A tryptophan sits in the middle of the binding site on the bulb-type lectin domain of SD1-8, a receptor-like serine/threonine-protein kinase from Arabidopsis thaliana. A 66-residue minibinder lays four strands across this ring and its surroundings. All structures and binding outcomes here are computer predictions, not measurements.

Target sequence: TLSASESLTISSNNTIVSPGNVFELGFFKPGLDSRWYLGIWYKAISKRTYVWVANRDTPLSSSIGTLKISDSNLVVLDQSDTPVWSTNLTGGDVRSPLVAELLDNGNFVLRDSKNSAPDGVLW

Starting binder: MKILGHKTKGDYQLSLAVPAKQKDKNGYYTAEMMVFKDGEMEFFDKKVKSIKEAEKEFKKLVKKYQ

Predicted starting complex, target first:
């Protein structure tokens, strides 16, 4: 999971792993050039097998990048703290902290940390 | 965000995901499709009215690759 007070950065090389160790989410550079993406892949497959990319329109051009929860959205920020990708949720009435979770089916969700029911999922 | 499909065709990997909690103002989802080969990613996003339509578009994309 990623809590509202946490962040994931390219430099940390940390990842989010689904509970059954099936999928992994993190930053990656798919080729030799300096293009970084946030994405999801199968954890146990040695040939890296990607299933989703967040910032597809705007790759990060350097090894400085951050994933965090900001203003009730998941955001990917570049080296200047400028969003290159966001969930773009508008005006929620959520009053409790949000959490981002990666599930064993590969789904990545943003939800109310105090509501585990399906209606607590915002994105 | 739902992962709805993944297919390997030789050295190509193809995927479909949909932000299933979001429709635009016209009622469309975005079928987020991509193809990966040898360090190169290519994106084929398309507006669709339903999850079933997203899956149909993904099948069309997959047919283009051996």
């Amino acid at each position: 999971t990623l809590s509202a007070s946490e962040s994931l950065t390219i430099s940390s090389n940390n990842t989010i792993v689904s509970p059954g160790n099936v999928f992994e989410l993190g930053f990656f550079k798919p080729g030799l050039d300096s293009r970084w993406y946030l994405g999801i892949w199968y954890k146990a497959i040695s040939k890296r097998t990607y299933v989703w990319v967040a910032n597809r329109d705007t790759p990060l051009s350097s090894s400085i990048g951050t994933l965090k929860i900001s203003d009730s959205n998941l955001v990917v920020l570049d080296q200047s703290d400028t969003p290159v990708w966001s969930t773009n949720l508008t005006g929620g009435d959520v009053r409790s902290p949000l959490v981002a979770e990666l599930l064993d089916n590969g789904n990545f969700v943003l939800r109310d940390s105090k509501n585990s029911a399906p209606d607590g999922v915002l994105w | 965000m739902k992962i709805l499909g993944h297919k390997t065709k030789g050295d190509y990997q193809l995927s479909l995901a949909v932000p299933a909690k979001q429709k635009d103002k016209n009622g469309y989802y975005t079928a987020e499709m991509m193809v990966f080969k040898d360090g190169e990613m290519e994106f084929f996003d398309k507006k669709v009215k339903s999850i079933k339509e997203a899956e149909k578009e993904f099948k069309k994309l997959v047919k283009k690759y051996q």

That tryptophan, the target's Trp52, initially touches binder residues Met1, Ala17, Glu32 and Met34. Each round makes one or more substitutions in the running best, beginning with this design.

## Round 1: Ser50Thr

Binder Ser50 lies in a loop with no lasting target contact. The Ser50Thr change is predicted to be neutral for binding. Threonine also stays clear of the target, which probably explains the result, and the serine is retained.

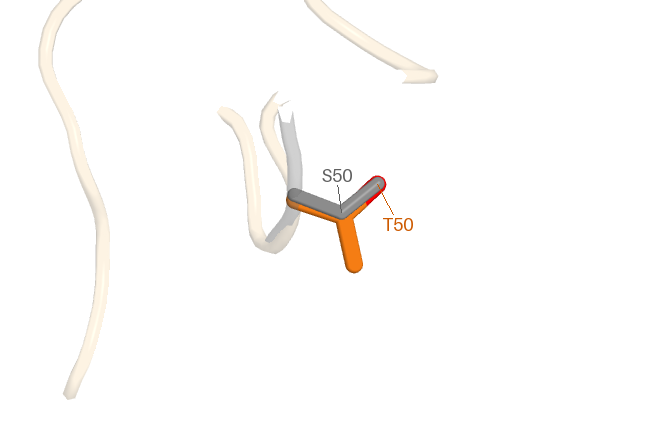
Ser50Thr, with no target residue near enough to draw; close-ups show old side chains in gray, new ones in orange and target residues in blue. Here and below, any dashes link polar atoms that lie close in one sampled model; the description keeps to bonds found in a majority of the models.

## Round 2: Met41Trp

On the binder's fourth strand, Met41 nestles among the target's Phe28, Tyr37, Tyr50 and Val53. Once Met41Trp is introduced, the modelled interaction weakens sharply. The tryptophan reaches target Pro30 but loses Tyr50, suggesting that a bulky, rigid ring cannot settle where flexible methionine does.

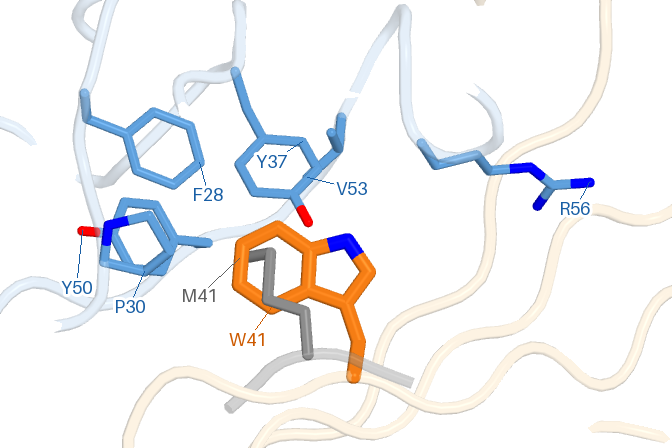
Met41Trp with target Phe28, Pro30, Tyr37, Tyr50 and Val53.

## Round 3: Met41His

The same methionine, in its largely aromatic pocket, now becomes histidine. With Met41His, predicted binding weakens greatly. Histidine touches target Phe28, Pro30 and Tyr37 but misses Tyr50 and Val53. Since a smaller, polar ring also does poorly, the pocket seems to prefer a pliable hydrophobic chain. Met41 stays.

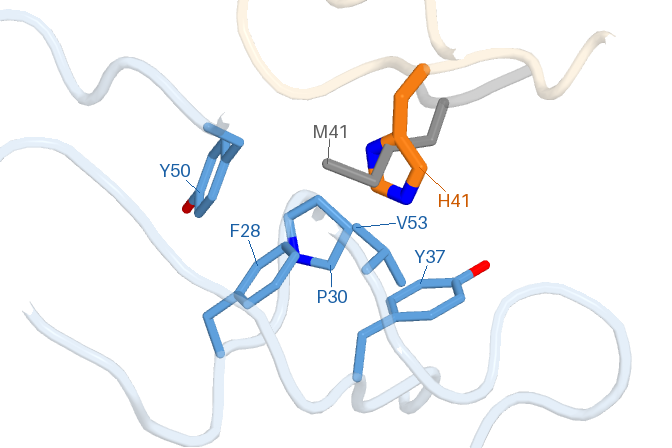
Met41His with target Phe28, Pro30, Tyr37, Tyr50 and Val53.

## Round 4: Lys21Ile + Glu40Asp

Binder loop residue Lys21 rests against target Val121, Leu122 and Trp123, while Glu40, on the fourth strand, only grazes target Arg35. The paired change is computed to be neutral and is not adopted. Ile21 keeps two of lysine's partners, Leu122 and Trp123, and Asp40 makes no sustained contact. Neither original side chain appears essential.

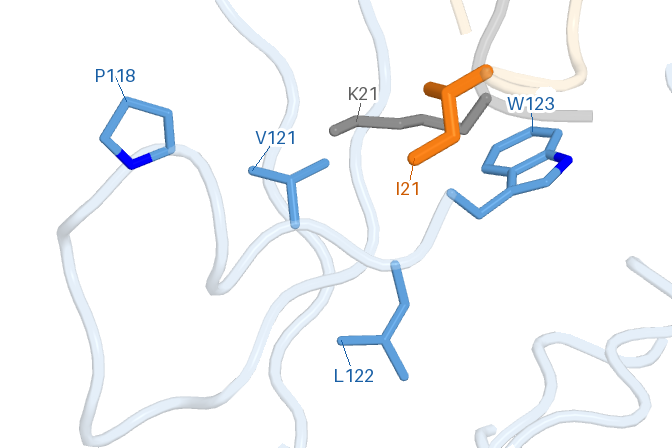
Lys21Ile with target Val121, Leu122 and Trp123.

## Round 5: Met1Trp + Lys2Gln + Glu32Tyr

On the binder's first strand, Met1 touches target Trp52 and Trp123 and pairs its backbone with Phe108, while Lys2 touches target Asn107. Third-strand Glu32 forms a hydrogen bond to target Trp52 and a salt bridge with Arg56. Once all three substitutions are introduced, the predicted interaction becomes far weaker.

Trp1 and Gln2 preserve their predecessors' contacts, but Tyr32 merely leans on Arg56, with both polar links gone. That makes position 32 the likeliest cause, though this round does not isolate it.

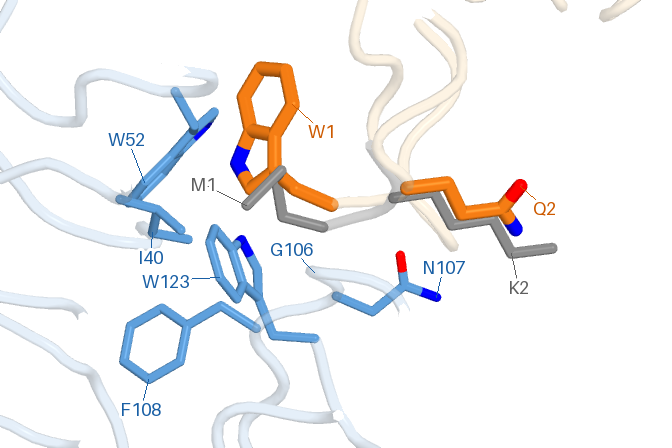
Met1Trp + Lys2Gln with target Trp52, Asn107, Phe108 and Trp123.

## Round 6: His6Phe + Gln13Thr + Glu32Phe

The binder's first-strand His6 lies against target Thr49 and Val51. Second-strand Gln13 touches target Thr49 and hydrogen-bonds to the Arg48 backbone, and Glu32 holds Trp52 and Arg56. With these three replaced, modelled binding drops steeply.

Phe6 adds target Tyr42, Thr13 loses the backbone bond, and Phe32 can make neither of glutamate's polar links. The effects cannot be separated, but removing the acid again coincides with a large loss.

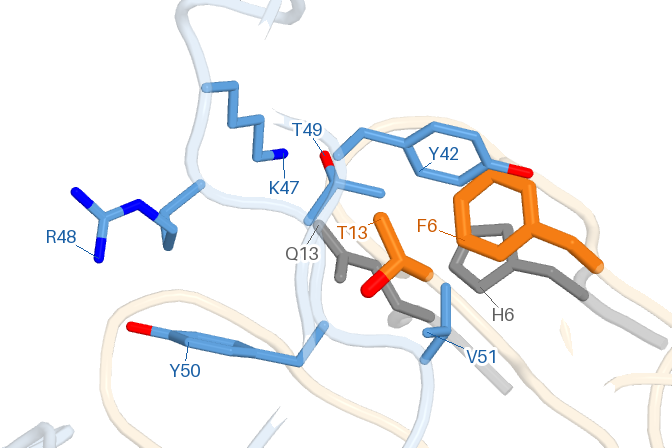
His6Phe + Gln13Thr with target Tyr42, Arg48, Thr49 and Val51.

## Round 7: Lys2Met

Binder Lys2 has a single target partner, Asn107. The Lys2Met change is predicted to hurt binding. Methionine hardly reaches Asn107, and binder Lys21 loses its packing against target residues 121 to 123. A polar side chain may suit position 2 better. The starting design is still the running best.

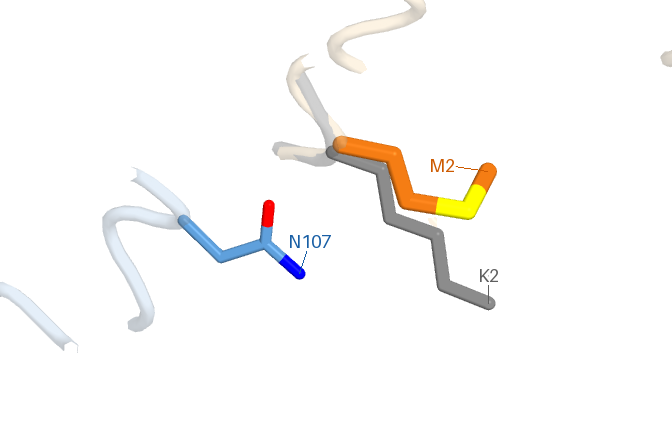
Lys2Met with target Asn107.

## Round 8: His6Gln + Asp11Glu

Binder His6 contacts target Thr49 and Val51, and loop residue Asp11 just brushes target Lys47. Once His6Gln + Asp11Glu is introduced, the computed interaction strengthens, and this becomes the running best.

Gln6 keeps both partners and adds target Tyr42, while Glu11 remains marginal. Flexible glutamine may fit this surface better, although neither substitution is tested alone.

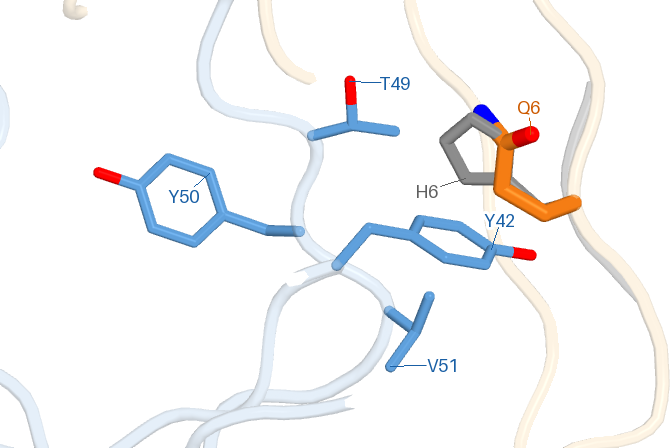
His6Gln with target Tyr42, Thr49, Tyr50 and Val51.

## Round 9: Phe36Tyr

Phe36, on the binder's third strand, sits against target Tyr50. With Phe36Tyr, predicted binding holds steady, so the running best is unchanged. Tyrosine makes the same contact, and its extra hydroxyl apparently adds little.

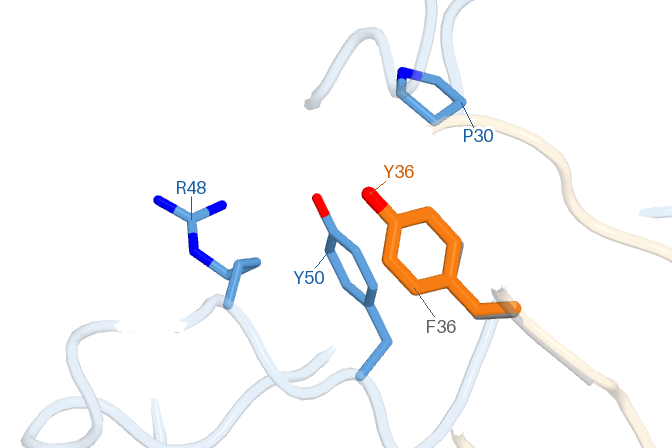
Phe36Tyr with target Pro30, Arg48 and Tyr50.

## Round 10: Ile3Lys

On the binder's first strand, Ile3 touches target Val51 and Gly106 and makes a backbone hydrogen bond to Asn107. The Ile3Lys change helps predicted binding slightly and is carried forward.

Lysine retains those contacts, reaches target Phe23 and hydrogen-bonds to Tyr42. Its long hydrocarbon stem plausibly stands in for isoleucine while its amine adds a polar link.

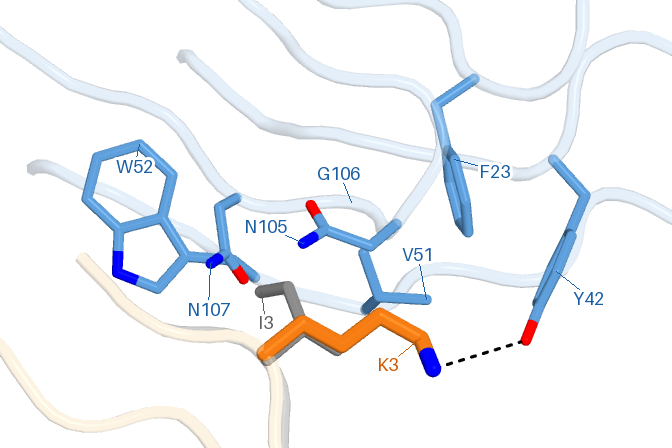
Ile3Lys with target Phe23, Tyr42, Val51, Gly106 and Asn107.

## Round 11: Phe36Tyr alongside Lys3

Binder Phe36, still against target Tyr50, is swapped again in the updated design. Once Phe36Tyr is introduced, the modelled interaction persists essentially unaltered. The ring keeps its one partner, so the two aromatics look interchangeable, and phenylalanine stays.

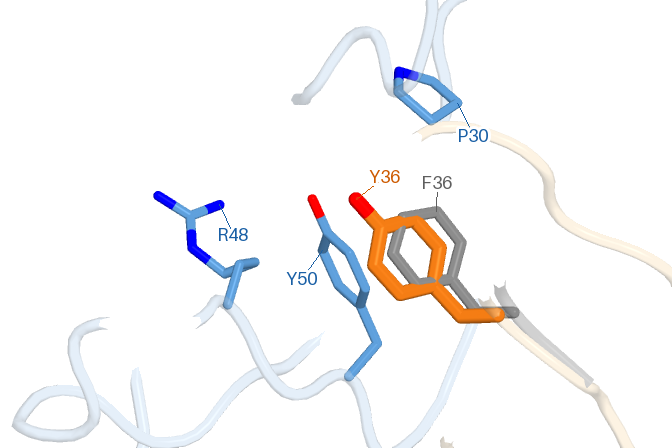
Phe36Tyr beside target Pro30, Arg48 and Tyr50.

## Round 12: Lys2Glu + Phe36Tyr

Binder Lys2 and Phe36 touch target Asn107 and Tyr50, respectively. With Lys2Glu + Phe36Tyr, computed binding holds steady, and the pair is set aside. Both contacts survive. Tolerance of a charge reversal suggests that the earlier trouble with Met2 was not simply the loss of positive charge.

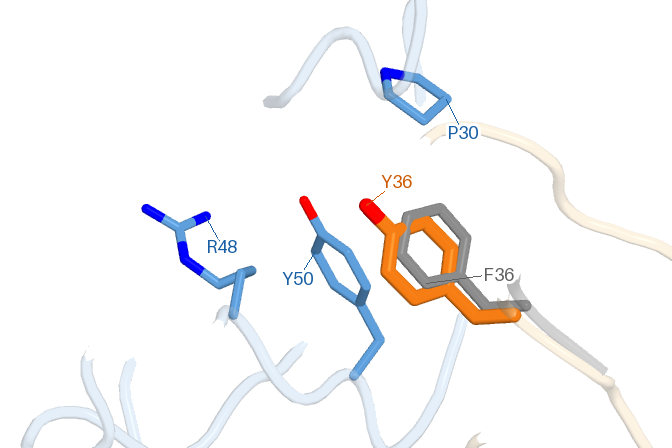
Phe36Tyr near target Pro30, Arg48 and Tyr50.

## Round 13: Lys2Glu + Met34Leu + Phe36Tyr

The same pair is joined by a substitution at the binder's third-strand Met34, which spans target Tyr50, Val51, Trp52 and Val53. The triple change is predicted to help binding slightly, and all three enter the running best.

Leu34 touches only Tyr50 and Trp52, while Glu2 and Tyr36 keep their partners. Elsewhere, binder Gln6 gains a hydrogen bond to the target's Tyr50 backbone, as it also does in round 12. Comparison with that round points to leucine, at least in this combination, but its reduced contacts do not explain the gain.

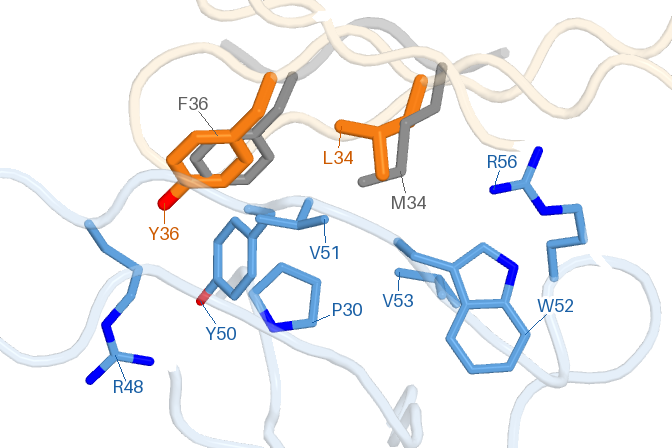
Met34Leu + Phe36Tyr with target Tyr50, Val51, Trp52 and Val53.

## Round 14: Lys3Ile + Tyr36Phe

Two binder residues revert: Lys3, whose target partners include Phe23 and Tyr42, and Tyr36, beside target Tyr50. Once both reversions are introduced, the predicted interaction weakens, so neither is kept.

Ile3 gives up Phe23 and Tyr42, whereas Phe36 still meets Tyr50. Because swapping the two aromatics made little difference earlier, losing lysine is the more probable cause.

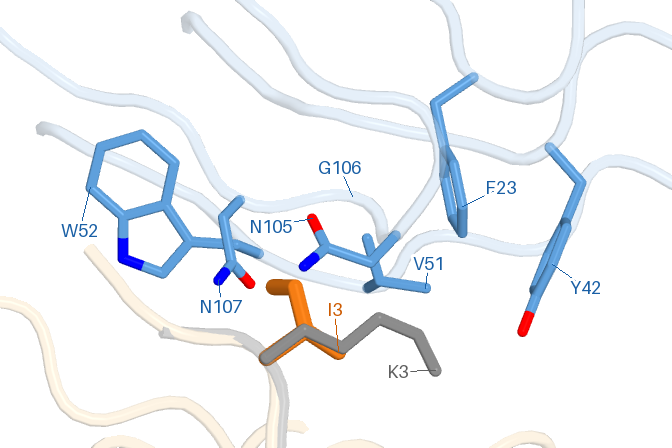
Lys3Ile with target Phe23, Tyr42, Val51, Gly106 and Asn107.

## Round 15: Glu32Asp

Binder Glu32, linked to target Trp52 and Arg56, is shortened by one carbon. With Glu32Asp, modelled binding holds steady, and glutamate remains. Aspartate preserves both the hydrogen bond and the salt bridge, implying that the carboxylate matters more than chain length.

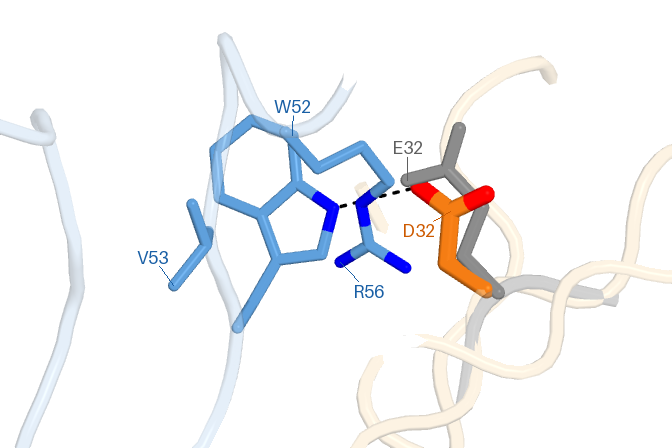
Glu32Asp with target Trp52, Val53 and Arg56.

## Round 16: Gln6Phe + Lys21Tyr + Glu32Ser

Binder Gln6 now touches target Tyr42 and bonds to the Tyr50 backbone, Lys21 touches target Val121, and Glu32 engages Trp52 and Arg56. The combined change is predicted to hurt binding severely.

Phe6 trades glutamine's partners for target Thr49, and Tyr21 shifts to target Trp123. Ser32 hydrogen-bonds to Arg56 but loses the salt bridge and the Trp52 bond. Binder Met1 also loses its backbone pairing with target Phe108. The missing acid fits the earlier pattern, though any of the three substitutions may contribute.

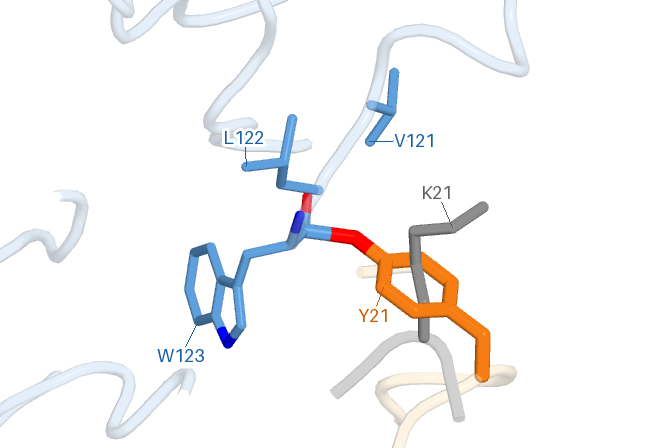
Lys21Tyr with target Val121, Leu122 and Trp123.

## What this target wants

The best design overall comes from round 13: MEKLGQKTKGEYQLSLAVPAKQKDKNGYYTAEMLVYKDGEMEFFDKKVKSIKEAEKEFKKLVKKYQ

It carries Lys2Glu + Ile3Lys + His6Gln + Asp11Glu + Met34Leu + Phe36Tyr. Its predicted binding is far better than the starting design's, and its interface is modelled with confidence.

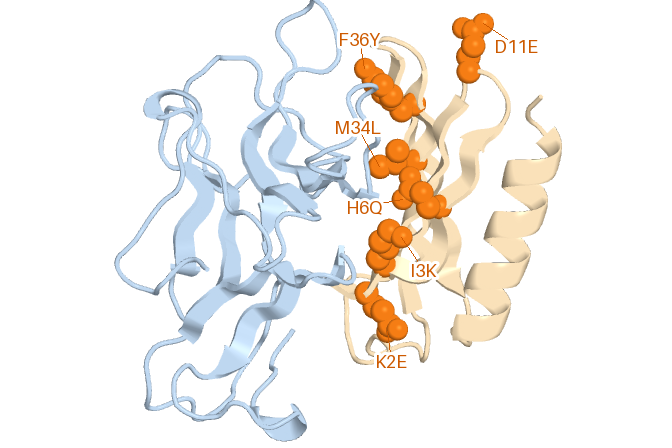
The final complex, with the target in pale blue, the binder in pale orange and side chains that differ from the start as orange spheres.

The predictions favor an acid, glutamate or aspartate, at binder position 32 to engage target Trp52 and Arg56. They also favor flexible methionine at position 41, against target Phe28, Tyr50 and Val53. Nearby, leucine appears slightly preferable at binder position 34, and either phenylalanine or tyrosine serves at 36.

Along the binder's first strand, they favor long side chains with polar tips: Lys3 reaching target Phe23 and Tyr42, and probably Gln6 beside target Tyr42 and the Tyr50 backbone. Binder Met1 pairs with the target's Phe108 backbone, and position 2 accepts either charge.

The models argue against tryptophan or histidine at binder position 41 and methionine at position 2. Removing the acid at 32 also looks risky: every design lacking it has much weaker predicted binding, although each carries other substitutions too.